# Designing a minibinder against U-scoloptoxin(16)-Er6a

The target is U-scoloptoxin(16)-Er6a from Ethmostigmus rubripes.

Target sequence: WLSIGKIAIKDGKCDPKNGNLYAIGEKWYNDEDCFEITCIQGDKGSVAQQVASCPVHAVKPGCELVFPGGTYPKCCPYYECPNS

Starting binder: GLIFFAAIFYDDDDFEYVAVGPADPKDEEEYDNIYRKQLDLANRLARYFEKSTGKKVKRVELIVYEN

Co-folded model of the target and the binder:
Amino acid sequence: WLSIGKIAIKDGKCDPKNGNLYAIGEKWYNDEDCFEITCIQGDKGSVAQQVASCPVHAVKPGCELVFPGGTYPKCCPYYECPNS
Amino acid sequence: GLIFFAAIFYDDDDFEYVAVGPADPKDEEEYDNIYRKQLDLANRLARYFEKSTGKKVKRVELIVYEN
Repeated sequence: WLSIGKIAIKDGKCDPKNGNLYAIGEKWYNDEDCFEITCIQGDKGSVAQQVASCPVHAVKPGCELVFPGGTYPKCCPYYECPNS
Repeated sequence: GLIFFAAIFYDDDDFEYVAVGPADPKDEEEYDNIYRKQLDLANRLARYFEKSTGKKVKRVELIVYEN
């Protein structure tokens, strides 16, 4: 799912406060929460961020929710069901 | 179906209003479960926006629409 919002700006680039600056079109990852983030064009020559997040799924009875790790989208949780 | 939004309020009276996704719960138990998961996602997004904007988050609200 895509969420768009404001971000800190430094030297005309996205500054997500992770030690790096990113130009429009560049991507970075938040593996803790399984986000993929893209620096995008904002208003009036500014920049913004687009955050991709995992879809939310309803509980499946009898299934186990698995957190596979890695980078988005590989880190998205999924249900593992017996005999399925 | 339902559409969930996160309203993220900053200390400087600025805010973000971001979609956190759709869902189509079949009953009230499934709705309650999805609501908790969507609220957790909203809080994780707010934590990320707090860091990446450099602005303190005052409050997060989950907003639900039916369509």

All structures and binding effects described here are computed, and none has been measured.

## The binder's first helix and second strand

Trial 1. What happens when the starting binder takes V20F in the strand and Y48T in the helix?

Prediction: It underperforms its parent in silico. Thr48 keeps contact with target Phe35 but loses the tyrosine's other packing and its hydrogen bonds to target Trp28 and Gln49. Phe20 reaches target Trp1, while neighbouring binder Ala19 loses a backbone hydrogen bond to target Ser3. Either mutation could be responsible.

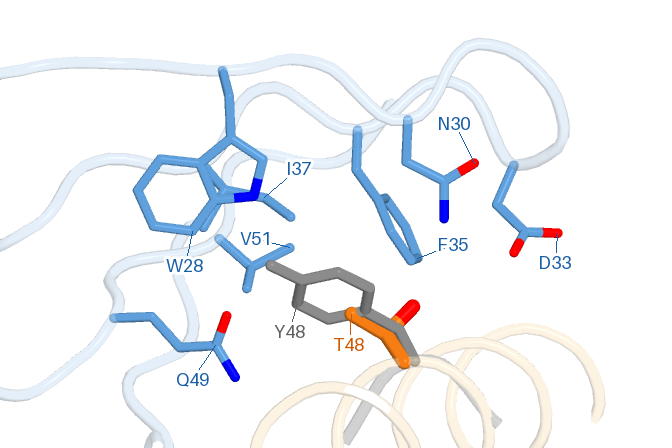
Y48T, with the old side chain in gray, the new one in orange and target residues, including Trp28, Phe35 and Gln49, in blue. Dashes in these pictures mark polar contacts in a single prediction; a bond that most other predictions lack is treated as absent in the text.

Trial 2. How do G21R in the strand and N33M in the helix fare?

Prediction: The pair slightly underperforms. Arg21 lies against target Trp1 and Pro55, and Met33 touches target Ala58 as well as Val59. These added contacts do not explain the decline.

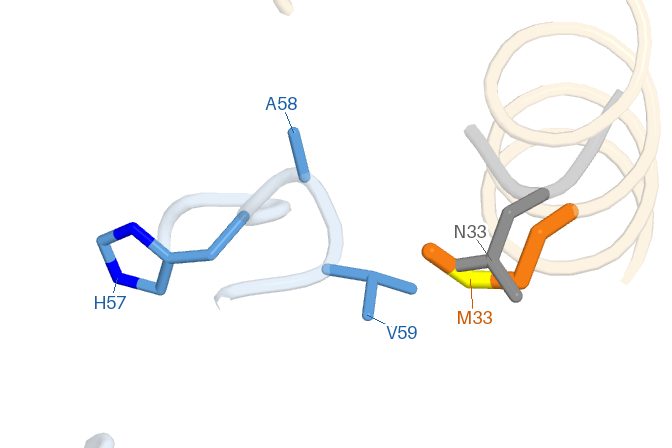
N33M beside target His57, Ala58 and Val59.

Trial 3. What follows from L45W and F49D, one helical turn apart?

Prediction: The variant underperforms the parent. Trp45 trades target Phe35 for Ser3, and Asp49 gives up the phenyl ring's packing against target Gly5 and Gln49. A short, charged side chain is probably a poor substitute for that ring, though the tryptophan may also contribute.

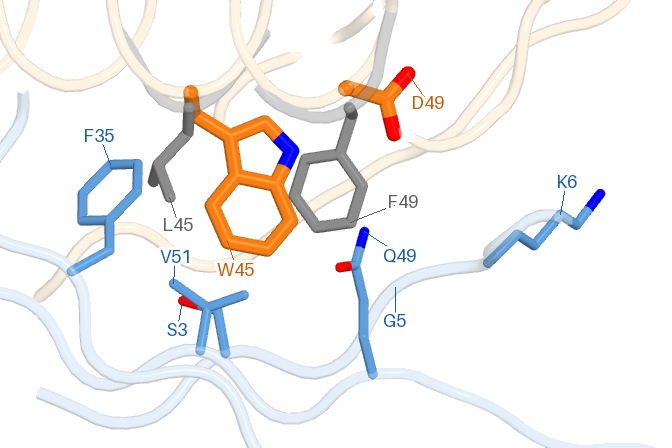
L45W and F49D near target Ser3, Gly5, Phe35 and Gln49.

Trial 4. What does the helix mutation L41Y do alone?

Prediction: In silico, it underperforms. Tyr41 retains leucine's contact with target Phe35 and adds hydrogen bonds to target Ser3 and Ser53, but binder Ala19 loses its backbone bond to that same Ser3. The larger side chain may disturb the neighbouring strand pairing.

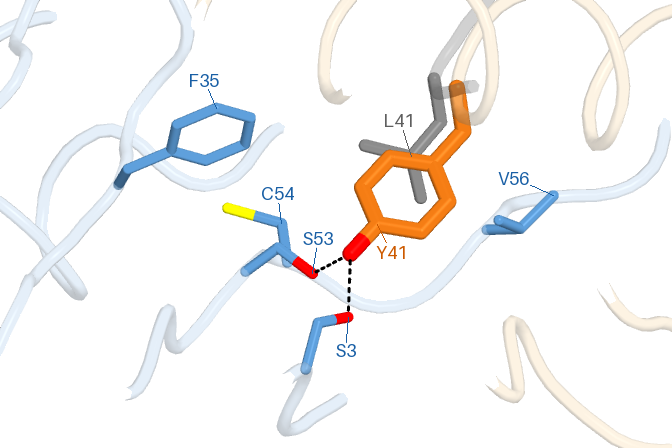
L41Y among target Ser3, Phe35 and Ser53.

Trial 5. How does the helix respond to E30Y, F49T and T53M?

Prediction: This combination underperforms. Tyr30 loses the glutamate's contact with target Ala58, and Thr49 leaves target Gly5 and only grazes Gln49. Met53 gains packing against target Lys6 and Ile7. As in trial 3, removing the ring at position 49 is a plausible cause, although it is not isolated.

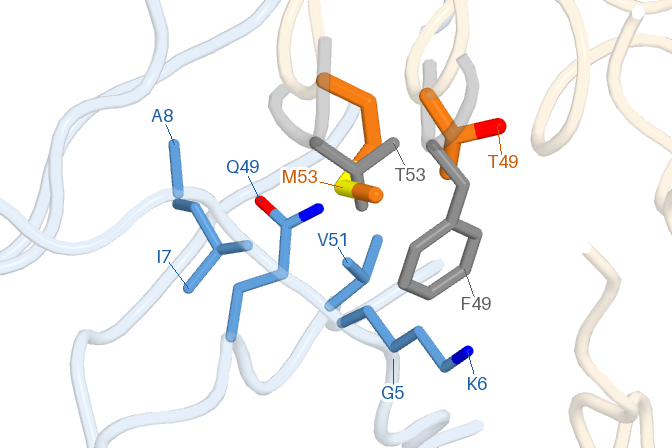
T53M and F49T with target Gly5, Lys6, Ile7 and Gln49.

Trial 6. What comes of pairing L41W with K51D in the helix?

Prediction: Together they underperform the parent. Trp41 extends beyond target Phe35 to Asp33, Ser53 and Val56, but binder Arg47 loses its salt bridge to target Asp33, and Asp51 largely lets go of target Lys17. Taken with L41Y, this suggests that large rings fit poorly at position 41.

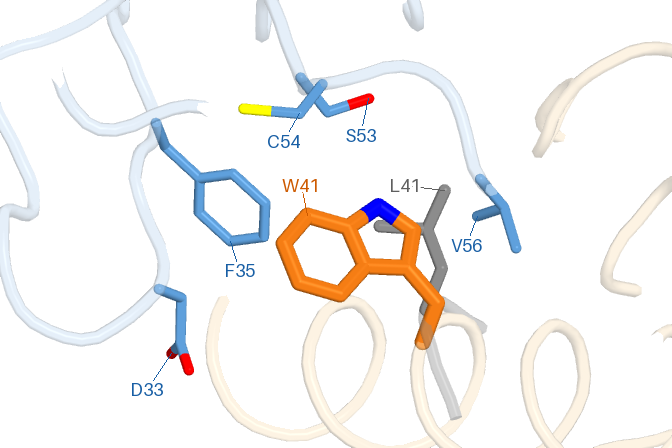
L41W against target Asp33, Phe35, Ser53 and Val56.

Trial 7. What if the helix carries I34W and S52I?

Prediction: It underperforms by a wide margin. In the parent, Ile34 touches target Ala58, while Ser52 nestles against target Ile7 and Pro16 and hydrogen-bonds to Ala8 and Gln49. Isoleucine has no hydroxyl to offer, but the variant cannot be placed reliably on the target, so its contacts are unknown.

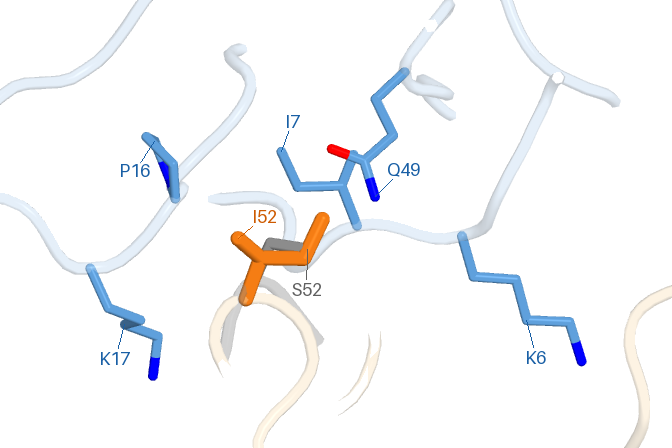
S52I near target Ile7, Pro16 and Gln49.

Trial 8. How do the helix mutations F49Y and T53L compare with the parent?

Prediction: They come out about level. Tyr49 preserves the packing against target Gly5 and Gln49, consistent with a ring being useful here. Leu53 adds contact with target Lys6 and Ile7, while binder Ser52 loses its backbone bond to target Ala8, so gains and losses may cancel.

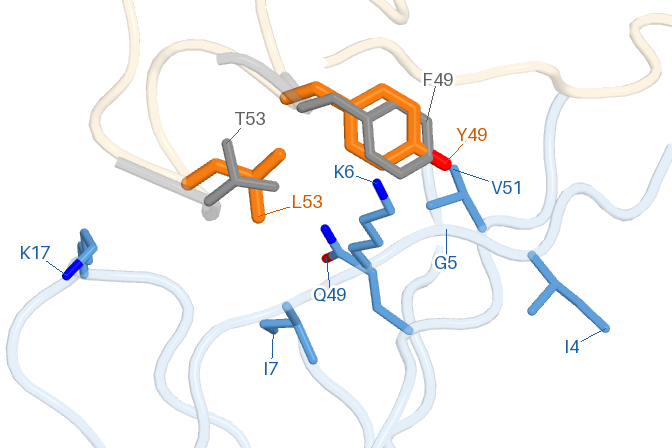
F49Y and T53L beside target Gly5, Lys6, Ile7 and Gln49.

## Around target Lys6 and Val56 to Val59

Trial 9. What is the effect of P22Y in the strand with N33V and K37Y in the helix?

Prediction: The trio underperforms in silico. Tyr22 abandons proline's contact with target Trp1. Val33 still touches target Val59, and Tyr37 keeps target Val56 but lacks lysine's hydrogen bond to Tyr79. Binder Asp14 and Glu16 also lose polar links to target Lys6. No single loss can be blamed.

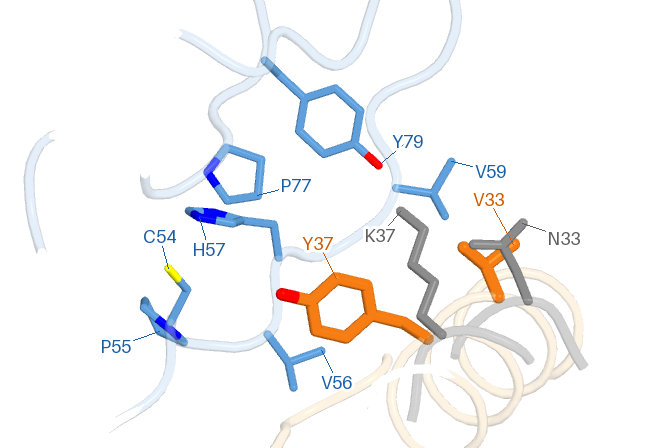
K37Y and N33V facing target Val56, Val59 and Tyr79.

Trial 10. Where do E30W and L45M, both helical, leave the design?

Prediction: It roughly matches the parent. Met45 touches target Phe35 and Val51 just as leucine does, suggesting that a flexible hydrophobic substitute is tolerated. Trp30 reaches past target Ala58 to Lys60 and Pro61, with no net benefit for the pair.

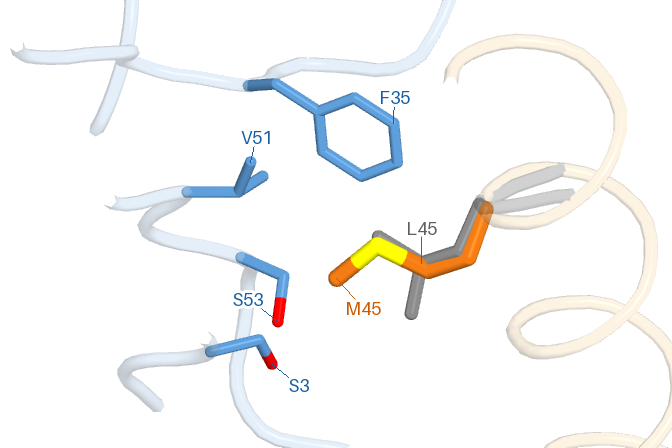
L45M next to target Phe35 and Val51.

Trial 11. What do two aspartates, E16D in the strand and N33D in the helix, bring?

Prediction: They outperform the parent in silico and are carried forward. Asp16 keeps the glutamate's contacts with target Gly5 and Lys6 and adds a salt bridge to that lysine, which also gains a backbone bond from binder Phe15. Binder Asp33 adds a hydrogen bond to the backbone of target Val59. The shorter acid at position 16 may place its charge better, but either mutation could supply the gain.

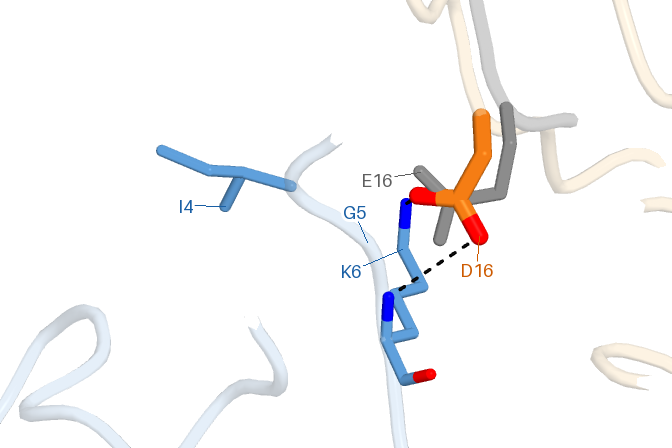
E16D alongside target Ile4, Gly5 and Lys6.

Trial 12. How does the single helix mutation Q38M perform?

Prediction: It outperforms, and this design becomes the parent. Both glutamine and methionine rest against target Val56, and binder Leu41 and Arg44 actually shed contacts, so the contacts alone do not explain the gain. A nonpolar side chain plausibly suits the valine better than an amide that must give up water.

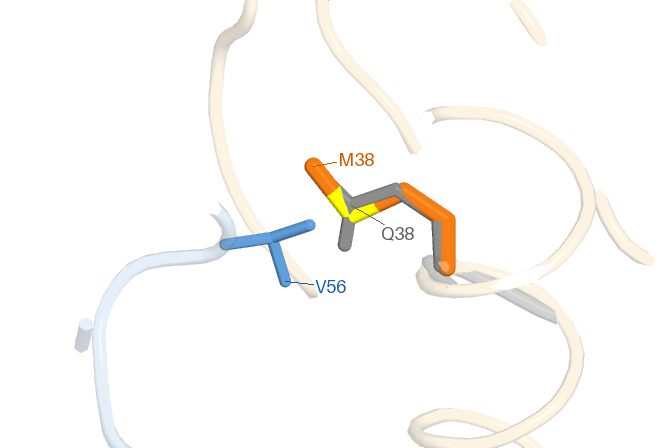
Q38M against target Val56.

## The strand beside target Trp1

Trial 13. What results from the adjacent strand mutations V18I and A19S?

Prediction: Performance is essentially unchanged. Ile18 meets target Ser3 as valine does, and Ser19 adds hydrogen bonding to target Trp1. Elsewhere, target Val51 exchanges its contact with binder Leu45 for one with Phe49. Neither mutation is kept.

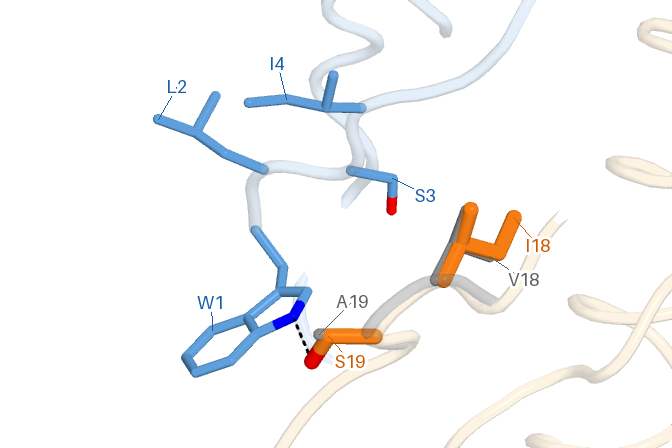
A19S and V18I along target Trp1, Leu2 and Ser3.

Trial 14. And if A19S comes with P22E, further along the strand?

Prediction: This version outperforms the parent and replaces it. Ser19 keeps alanine's backbone bond to target Ser3 and adds hydrogen bonds to target Trp1 and the Leu2 backbone. Glu22 touches Trp1 as proline does. Since A19S brings no gain alongside V18I, the benefit may depend on Glu22 or on the combination.

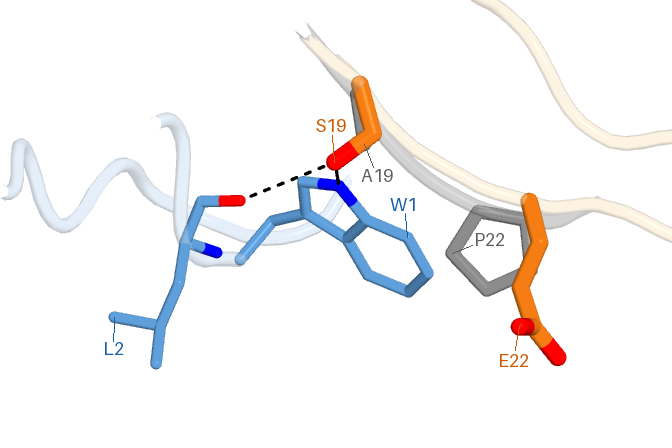
A19S and P22E by target Trp1 and Leu2.

## The helix end facing target Pro16 and Gln49

Trial 15. How do F15Q and V20Y in the strand combine with S52M in the helix?

Prediction: They underperform heavily. Gln15 preserves the backbone bond to target Lys6, but Met52 loses serine's hydrogen bonds to target Ala8 and Gln49. Tyr20 settles against target Trp1 as binder Ser19 loses its hold there. This echoes V20F and hints that a ring at position 20 competes with its neighbour.

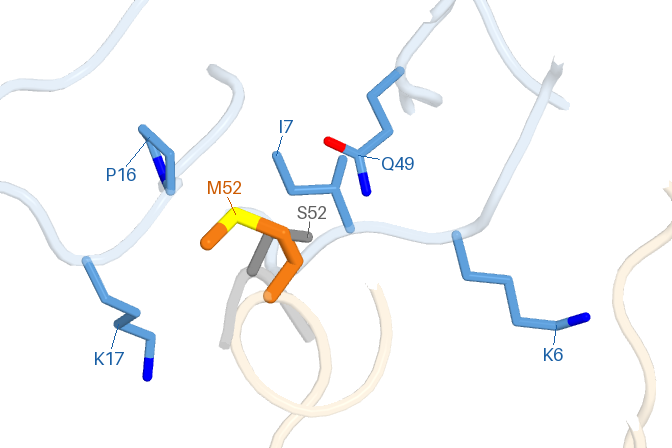
S52M among target Ile7, Pro16 and Gln49.

Trial 16. What does Y48V do by itself?

Prediction: It performs on a par with the parent, which stays. Val48 retains only target Phe35, giving up packing against Ile37, Gln49 and Val51 and hydrogen bonds to Trp28 and Gln49. The tyrosine's network thus appears dispensable. The decline in trial 1 may instead reflect V20F or threonine's polarity.

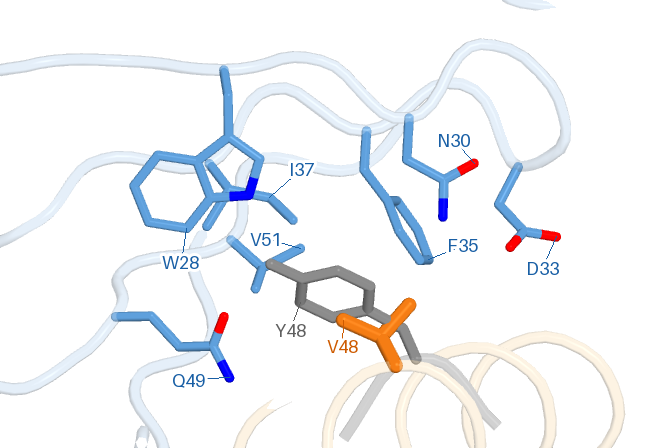
Y48V with target Trp28, Phe35, Ile37 and Gln49.

Trial 17. What about S52Q alone?

Prediction: The mutant greatly underperforms in silico. Gln52 keeps the backbone bond to target Ala8, but hydrogen-bonds to the backbone of target Pro16 instead of to Gln49. Binder Tyr48 also loses its contacts with Gln49. The site probably has too little room for a longer side chain, even a polar one.

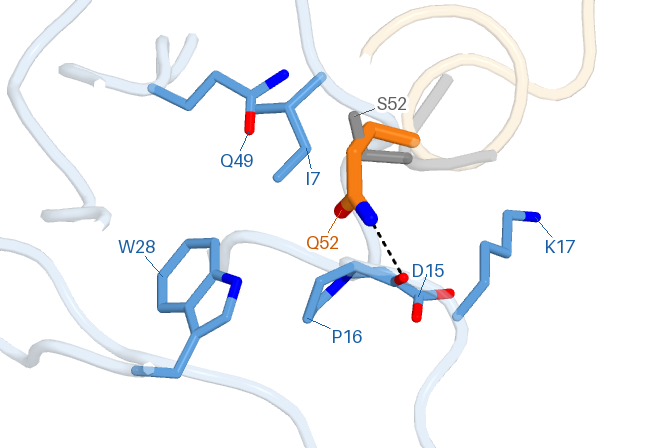
S52Q near target Ile7, Pro16 and Gln49.

Trial 18. How do the conservative mutations F49Y and S52T fare together?

Prediction: They underperform. Thr52 reproduces serine's contacts, and Tyr49 bonds to the backbone of target Gly5 but leaves Val51. Binder Leu45 also loses that valine, and binder Ser19 loses its backbone bond to target Ser3. Because F49Y is tolerated in trial 8, threonine's extra methyl group is a suspect, though the parent differs.

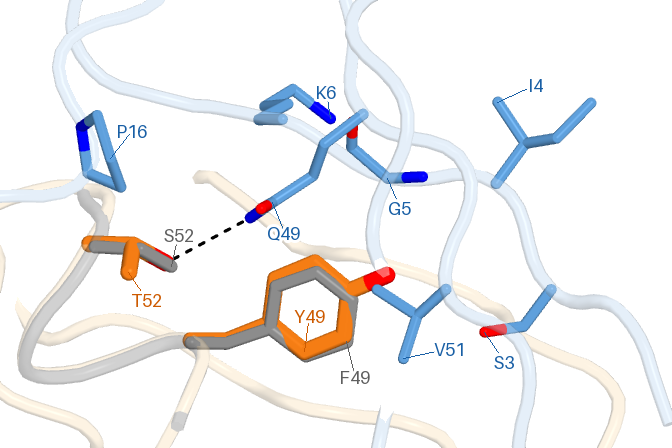
S52T and F49Y beside target Gly5, Pro16, Gln49 and Val51.

Trial 19. What happens with I3E in the first strand plus K37L and Y48V in the helix?

Prediction: The variant slightly outperforms the parent, and all three mutations are kept. Position 3 makes no lasting target contact before or after. Leu37 stays against target Val56 without lysine's hydrogen bonds to His57 and Tyr79, and Val48 again keeps only target Phe35. As Y48V alone is neutral, the small gain may come from nonpolar leucine meeting Val56 or from an indirect effect of Glu3.

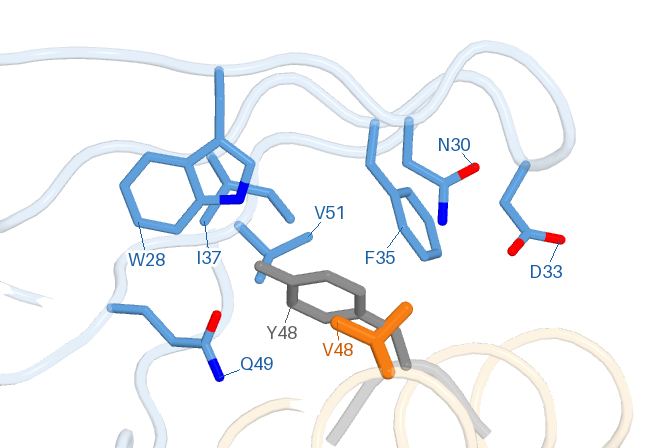
Y48V facing target Trp28, Phe35, Gln49 and Val51.

## The whole interface

The best design is that of trial 19, carrying I3E, E16D, A19S, P22E, N33D, K37L, Q38M and Y48V. It far outperforms the starting binder in silico, and its interface is predicted with confidence.

Final binder: GLEFFAAIFYDDDDFDYVSVGEADPKDEEEYDDIYRLMLDLANRLARVFEKSTGKKVKRVELIVYEN

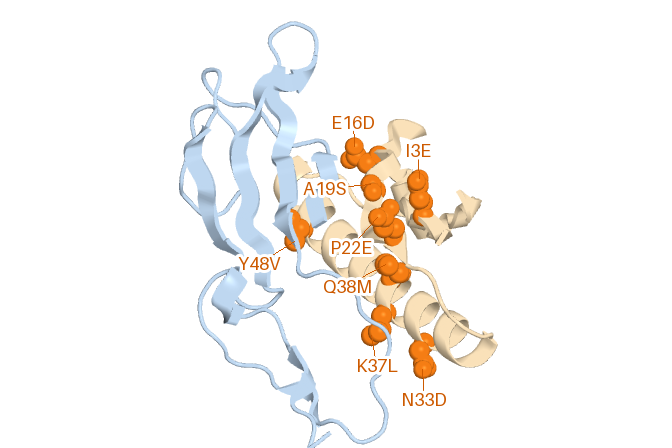
The final complex, with the target in pale blue, the binder in pale orange and side chains that differ from the start as orange spheres.

The predictions favor a binder strand that pairs with the target's first residues through the backbones of positions 15 and 19. Aspartates at binder positions 14 and 16 engage target Lys6, while Ser19 and Glu22, adopted together, meet target Trp1.

Along the helix, they favor moderately sized nonpolar side chains: Leu37 and Met38 against target Val56, and Leu41, Leu45 and Val48 around target Phe35. Binder Asp33 lies by target Val59, and binder Arg44 forms a salt bridge with target Asp33. Position 49 does best with an aromatic ring over target Gly5 and Gln49, and position 52 with serine, whose small side chain hydrogen-bonds to Gln49.

The clearest things to avoid, each supported by a single mutation, are a longer side chain at position 52 and a large ring at 41. Combined mutations also argue against aromatics at 20 and small polar residues at 49. Extra contacts alone are a poor guide to predicted affinity, especially when they come at the expense of the strand pairing or the bonds around binder Ser52.